Mutations in a minibinder against an Arcticibacter DUF2383 protein

The target is a DUF2383 domain-containing protein from Arcticibacter.

Target sequence: MSYSENYNKQLHRLYKILQASHKGYLEAKNHTESSELKDLFEKYAIDRELLTQQMRDKIAHYGGNADLDHDDAVGLLHRGWLSLKTSLTANTAQNILESCRNADQVALDAYDDALQGEILNDFELKTFLMEQRLNINENYTELDRRYFSLFKKNPSL

Starting binder sequence: SVIDDLMRRVRNDEIPESELENEFFDALGRLEAAGGSDAELREFLRQGHVVIDEFRRLARLRQQ

All structures and outcomes here are computed predictions, untested by experiment.

1. Problem: Does L41K impair binding of the starting design to the target? Solution: No, it greatly improves predicted binding, and this candidate becomes the incumbent, the design that further mutations build on. Position 41, in the binder's third helix, rests against target L134 as either leucine or lysine. Lysine's long carbon chain may preserve that packing while its charged tip faces water, but the contacts do not explain so large a gain.

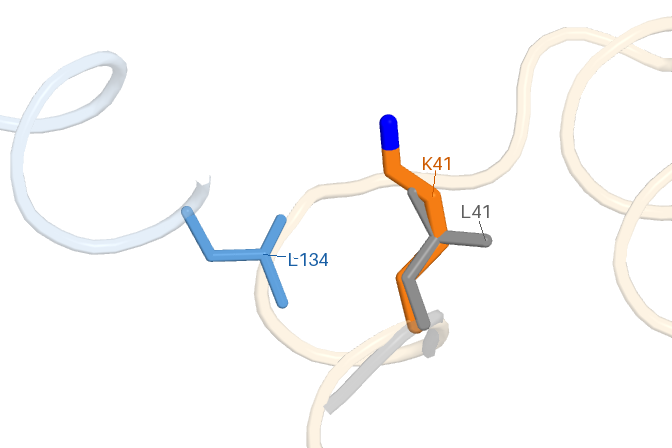
L41K is shown beside target L134, with the old side chain gray, the new one orange and target residues blue. Throughout, dashed lines are the polar contacts of just the one model drawn; the text counts only contacts that most of the models share.

2. Problem: Is the F24M+F25L+L45M candidate predicted to bind more strongly than the incumbent? Solution: No, it appears to bind far more weakly and is dropped. In the incumbent's second helix, F24 touches target F123, and F25 spans target F123, K126, T127 and M130. From the third helix, L45 meets target T127 and M130. The candidate cannot be placed reliably on the target, perhaps because two broad aromatic rings are lost together.

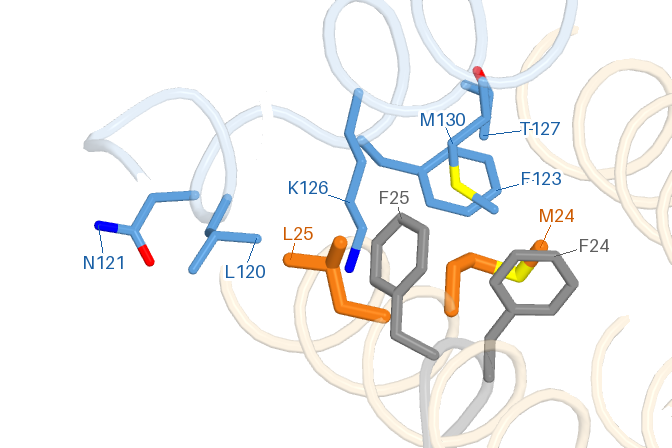
F24M and F25L are shown with target F123, K126, T127 and M130.

3. Problem: What does F25V+L45E+H49N do to binding? Solution: It severely impairs predicted binding, so the incumbent stays. Valine shrinks the binder's wide F25 contact, glutamate puts a charge where L45 meets target T127 and M130, and asparagine replaces the third-helix histidine that hydrogen-bonds to target T127 and E131. Any of these could explain why no dependable complex emerges.

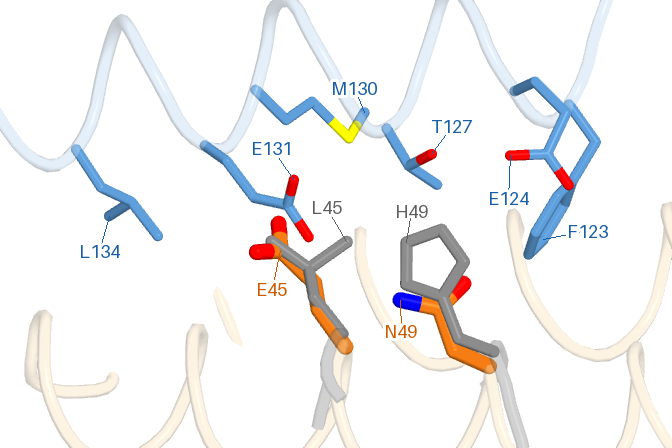
L45E and H49N are overlaid on the incumbent's pose near target T127, M130 and E131.

4. Problem: Can you tell whether F25W+G48L+H49Q damages the interface? Solution: Yes, predicted binding suffers badly, and the candidate is set aside. Binder G48, in the third helix, only grazes target F123, which binder F25 also contacts. Enlarging both may crowd that ring, while glutamine may not reproduce the hydrogen bonds of binder H49. With the candidate's placement uncertain, these remain guesses.

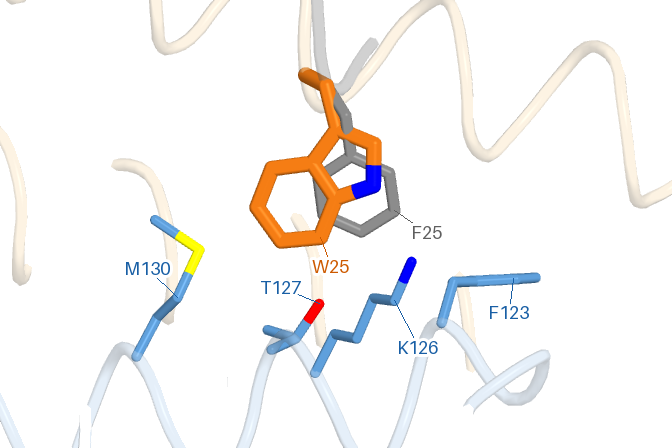
F25W is shown with target F123, K126, T127 and M130.

5. Problem: Does K41L+R42T+H49Y impair binding? Solution: Yes, modelled binding is greatly impaired, with no convincing bound arrangement, and the incumbent stands. K41L undoes the earlier gain beside target L134. Binder R42 also touches L134 and forms a salt bridge with target E138, which neutral threonine cannot do. Tyrosine adds bulk where binder H49 bonds to target T127 and E131.

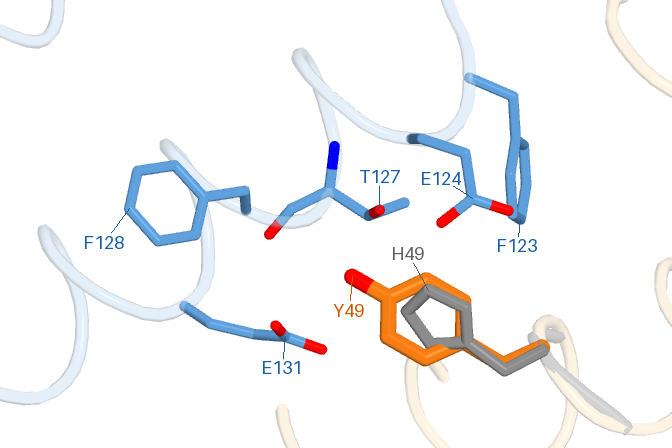
H49Y is overlaid on the incumbent's pose near target F123, T127 and E131.

6. Problem: Is the D38G+K41Y+L45M candidate predicted to bind more strongly? Solution: No, it is expected to bind much more weakly and is discarded. Binder D38, in the third helix, touches target L134 and E138 and hydrogen-bonds to target N137. Glycine removes that side chain and may loosen the helix, while the favorable binder K41 is lost and position 45 changes shape. No trustworthy complex is available to show the new contacts.

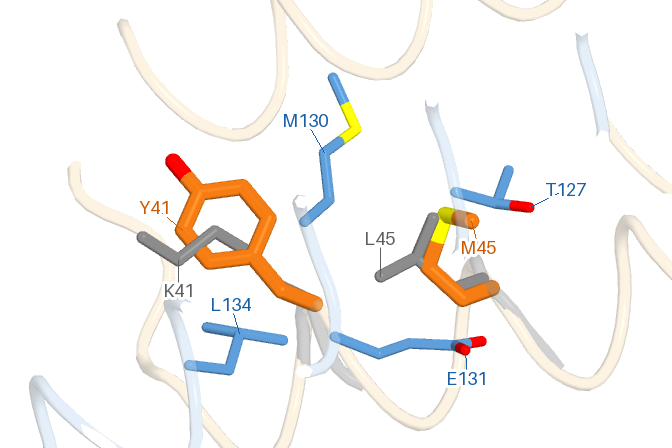
K41Y and L45M are overlaid on the incumbent's pose near target T127, M130 and L134.

7. Problem: What does P16T+D38S+L45I do to binding? Solution: It enhances predicted binding, and all three mutations join L41K in the new incumbent. Binder S38 gives up aspartate's contacts with target L134 and N137 but hydrogen-bonds to target E138, plausibly relieving repulsion between two acids. Binder I45 keeps target T127 and trades M130 for E131. Nearby, binder H49 loses its bond to target E131 and comes against target E124. Binder position 16, in a loop, has no lasting target contact either way. No single mutation can be credited.

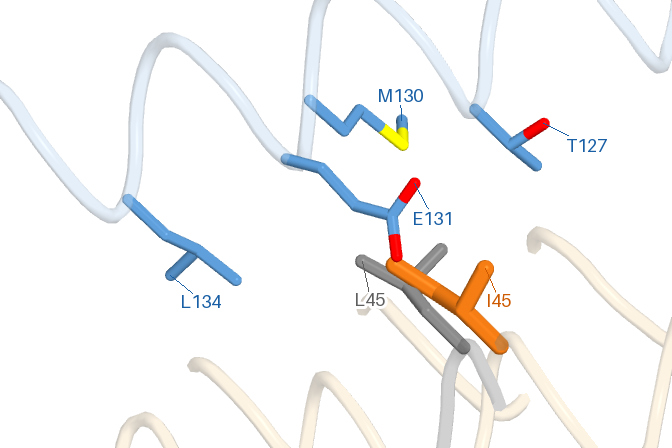
L45I is shown with target T127, M130, E131 and L134.

8. Problem: Can you tell whether S18D damages the interface? Solution: No, predicted binding holds at about the same level, and the incumbent keeps serine. Neither residue makes a persistent target contact from this spot in the binder's second helix, which probably explains why the added charge matters little.

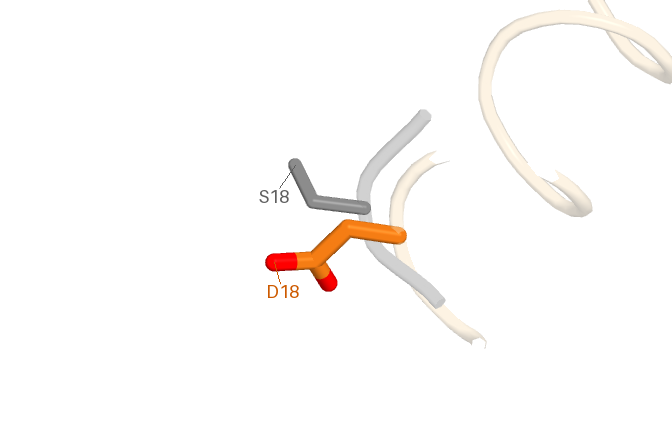
S18D is shown with no target residue close enough to draw.

9. Problem: Does S38K+H49M+I52L impair binding? Solution: Yes, predicted binding falls sharply, and the incumbent remains. Lysine could in principle pair with target E138, the partner of binder S38. However, methionine cannot match the hydrogen bond from binder H49 to target T127, and leucine reshapes the contact of third-helix I52 with target F123. The candidate has no well-defined placement, and the three effects cannot be separated.

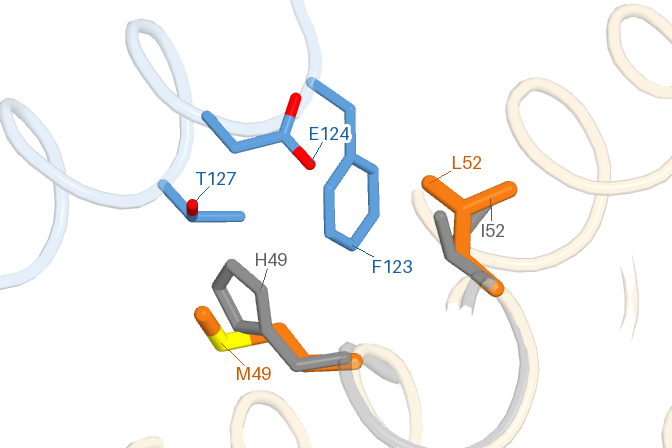
H49M and I52L are overlaid on the incumbent's pose near target F123, E124 and T127.

10. Problem: Is the L28I+R42L+H49Q candidate predicted to bind more strongly? Solution: No, it appears far weaker in the prediction and is not kept. Isoleucine moves the side-chain branch where second-helix L28 meets target M130. Leucine removes the charge that binder R42 offers target E138, and glutamine replaces the binder ring lying against target F123 and E124. Lost packing and lost charge pairing may both leave the binder without a clear docking position.

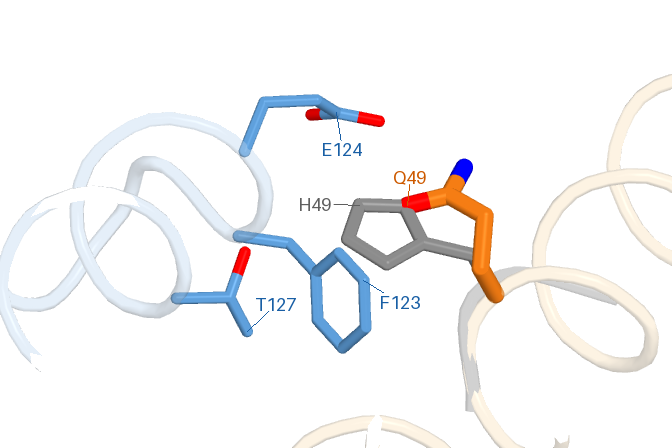
H49Q is overlaid on the incumbent's pose near target F123, E124 and T127.

11. Problem: What does R56H do to binding? Solution: It impairs predicted binding, so arginine stays. Binder R56, late in the third helix, forms a salt bridge with target E124. Histidine makes no sustained target contact, probably because it is shorter and mostly uncharged. Binder H49 also loses its contact with E124.

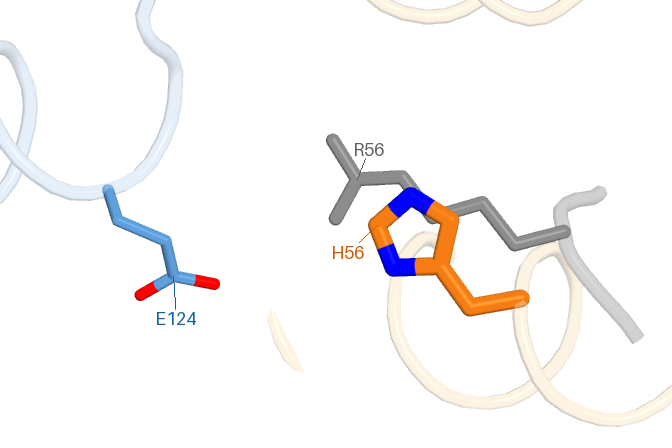
R56H is shown with target E124.

12. Problem: Can you tell whether H49F damages the interface? Solution: Yes, modelled binding suffers greatly, and the incumbent is unchanged. Binder H49 lies against target F123 and E124 and hydrogen-bonds to target T127. Phenylalanine supplies a ring too, yet no credible complex results. This lone mutation suggests that the site needs histidine's polar nitrogens, its smaller size, or both.

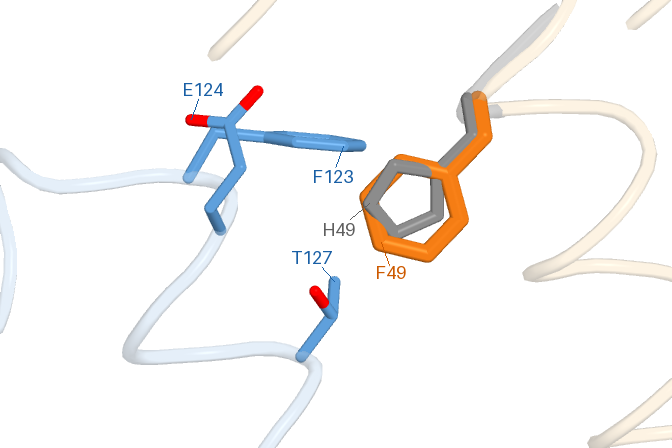
H49F is overlaid on the incumbent's pose near target F123, E124 and T127.

13. Problem: Does F25Y+I45L+R56P impair binding? Solution: Yes, predicted binding is severely impaired, and the candidate is dropped with its placement unresolved. Tyrosine adds a hydroxyl where binder F25 fits against target F123, K126, T127 and M130. Proline removes the salt bridge to target E124 and may distort the third helix. Leucine at binder position 45 served in earlier incumbents, making it a less likely main cause.

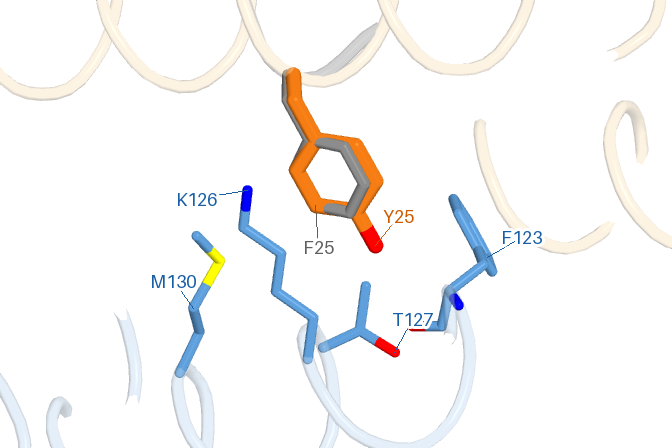
F25Y is overlaid on the incumbent's pose near target F123, K126, T127 and M130.

14. Problem: Is the F24L candidate predicted to bind more strongly? Solution: No, it is expected to bind far more weakly, so phenylalanine is retained. Binder F24 presses against target F123, and with leucine the binder no longer docks reliably. Since both residues are hydrophobic, the ring's size or flat aromatic surface probably matters.

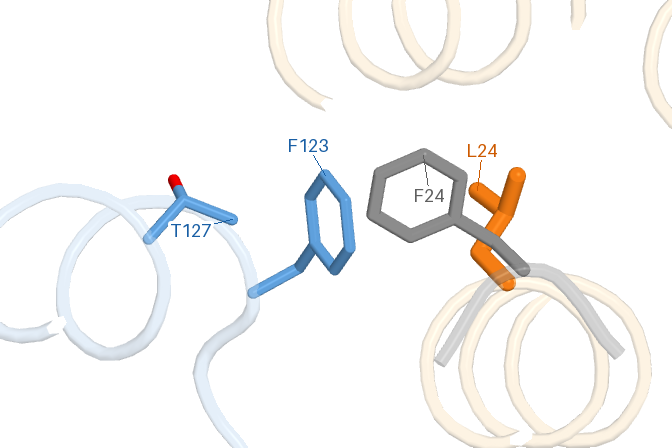
F24L is shown with target F123 and T127.

15. Problem: What does R56K do to binding? Solution: It weakens predicted binding and is not adopted. Lysine keeps the positive charge but does not hold the salt bridge to target E124. Binder H49 loses its contact with E124, and binder S38 its hydrogen bond to target E138. As histidine also falls short here, arginine's reach and broad charged group seem important.

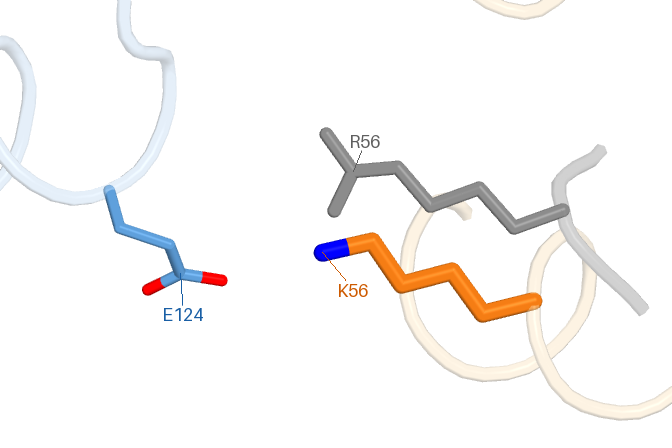
R56K is shown with target E124.

16. Problem: Can you tell whether E21I+N22Q+S37T damages the interface? Solution: No, it benefits predicted binding, and this candidate becomes the incumbent. Binder position 21, in the second helix, touches target F123 before and after, and nonpolar isoleucine plausibly suits that ring better than charged glutamate. Neighboring position 22 and loop position 37 make no regular target contact in either form. Binder H49 loses its contact with target E124. E21I is a tempting explanation for the gain, but no candidate isolates it.

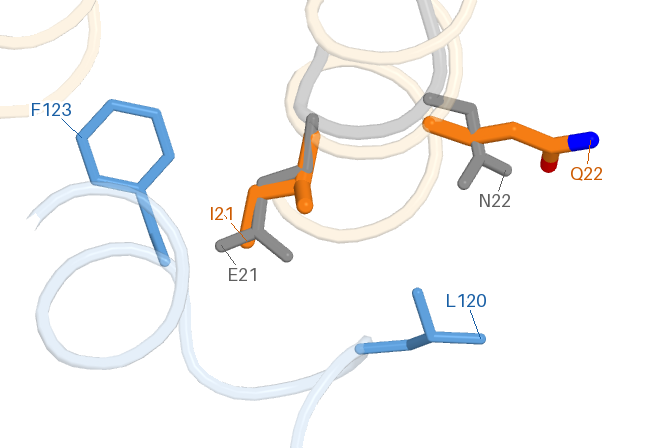
E21I and N22Q are shown with target L120 and F123.

17. Problem: Does I21V+I45S+H49R impair binding? Solution: Yes, computed binding drops steeply, and the incumbent stays. Valine trims the side chain facing target F123, serine removes nonpolar bulk beside target T127 and E131, and a long, charged arginine replaces the histidine bonded to T127. The bound arrangement is uncertain, and all three may contribute.

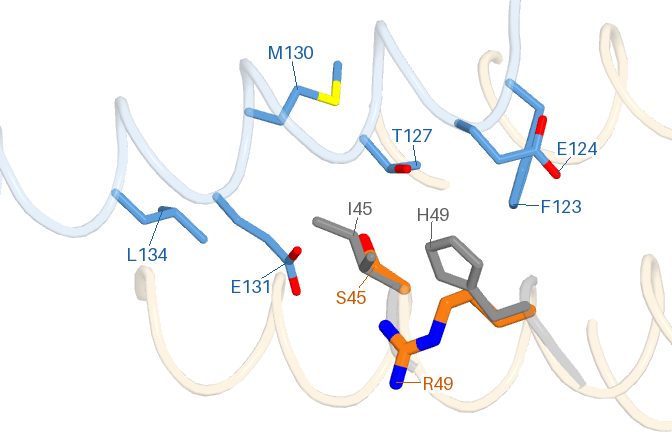
I45S and H49R are overlaid on the incumbent's pose near target F123, T127 and E131.

18. Problem: Is the I45A candidate predicted to bind more strongly? Solution: No, its predicted binding is much weaker, and isoleucine stays. Binder I45 sits against target T127 and E131, whereas alanine yields no dependable complex. Although alanine favors helices, its methyl group is probably too small to fill this space.

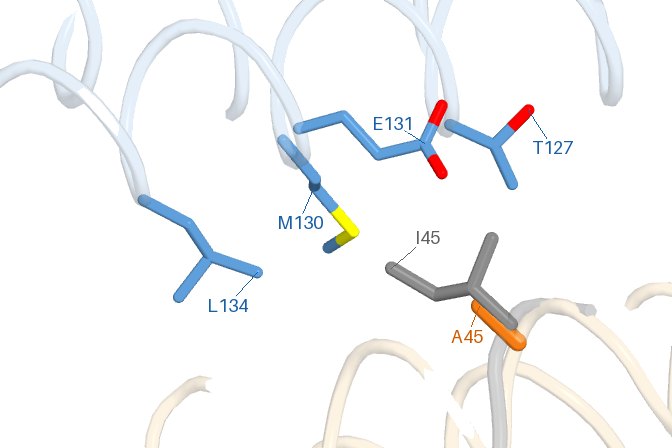
I45A is overlaid on the incumbent's pose near target T127, M130, E131 and L134.

The best design overall is candidate 16, which carries P16T+E21I+N22Q+S37T+D38S+L41K+L45I. Its interface is modelled with confidence, and it is predicted to bind far better than the starting design.

Final binder sequence: SVIDDLMRRVRNDEITESELIQEFFDALGRLEAAGGTSAEKREFIRQGHVVIDEFRRLARLRQQ

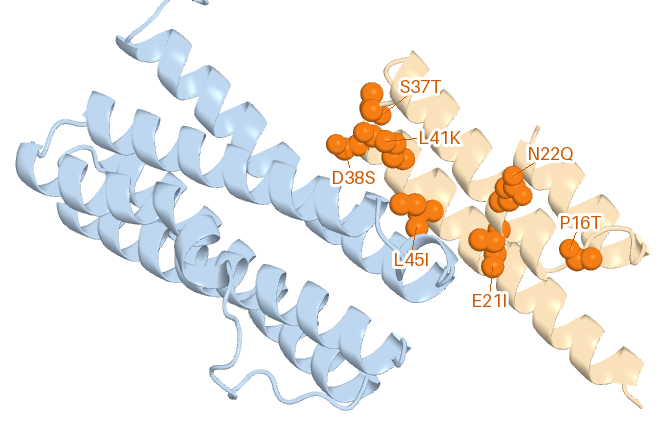
The final complex is shown with the target pale blue, the binder pale orange and side chains that differ from the start as orange spheres.

The predictions favor a binder whose second and third helices surround target F123 with mostly nonpolar side chains. Binder I21, F24, F25 and I52 all meet that ring, while F25 and L28 cover target M130. Single mutations give the clearest support for an aromatic ring at binder position 24, a bulky aliphatic residue at 45, and histidine at 49, which combines packing with a hydrogen bond to target T127. Preferences at 21, 25, 28, 38, 42 and 52 are less certain because those positions change only in combinations.

Around this core, the predictions favor lysine at binder position 41 beside target L134, arginines at 42 and 56 to pair with target E138 and E124 respectively, and a small neutral residue at 38 in place of an acid. They argue against shrinking binder F24 or I45, replacing H49 with a purely hydrophobic ring, or assuming that lysine can stand in for R56.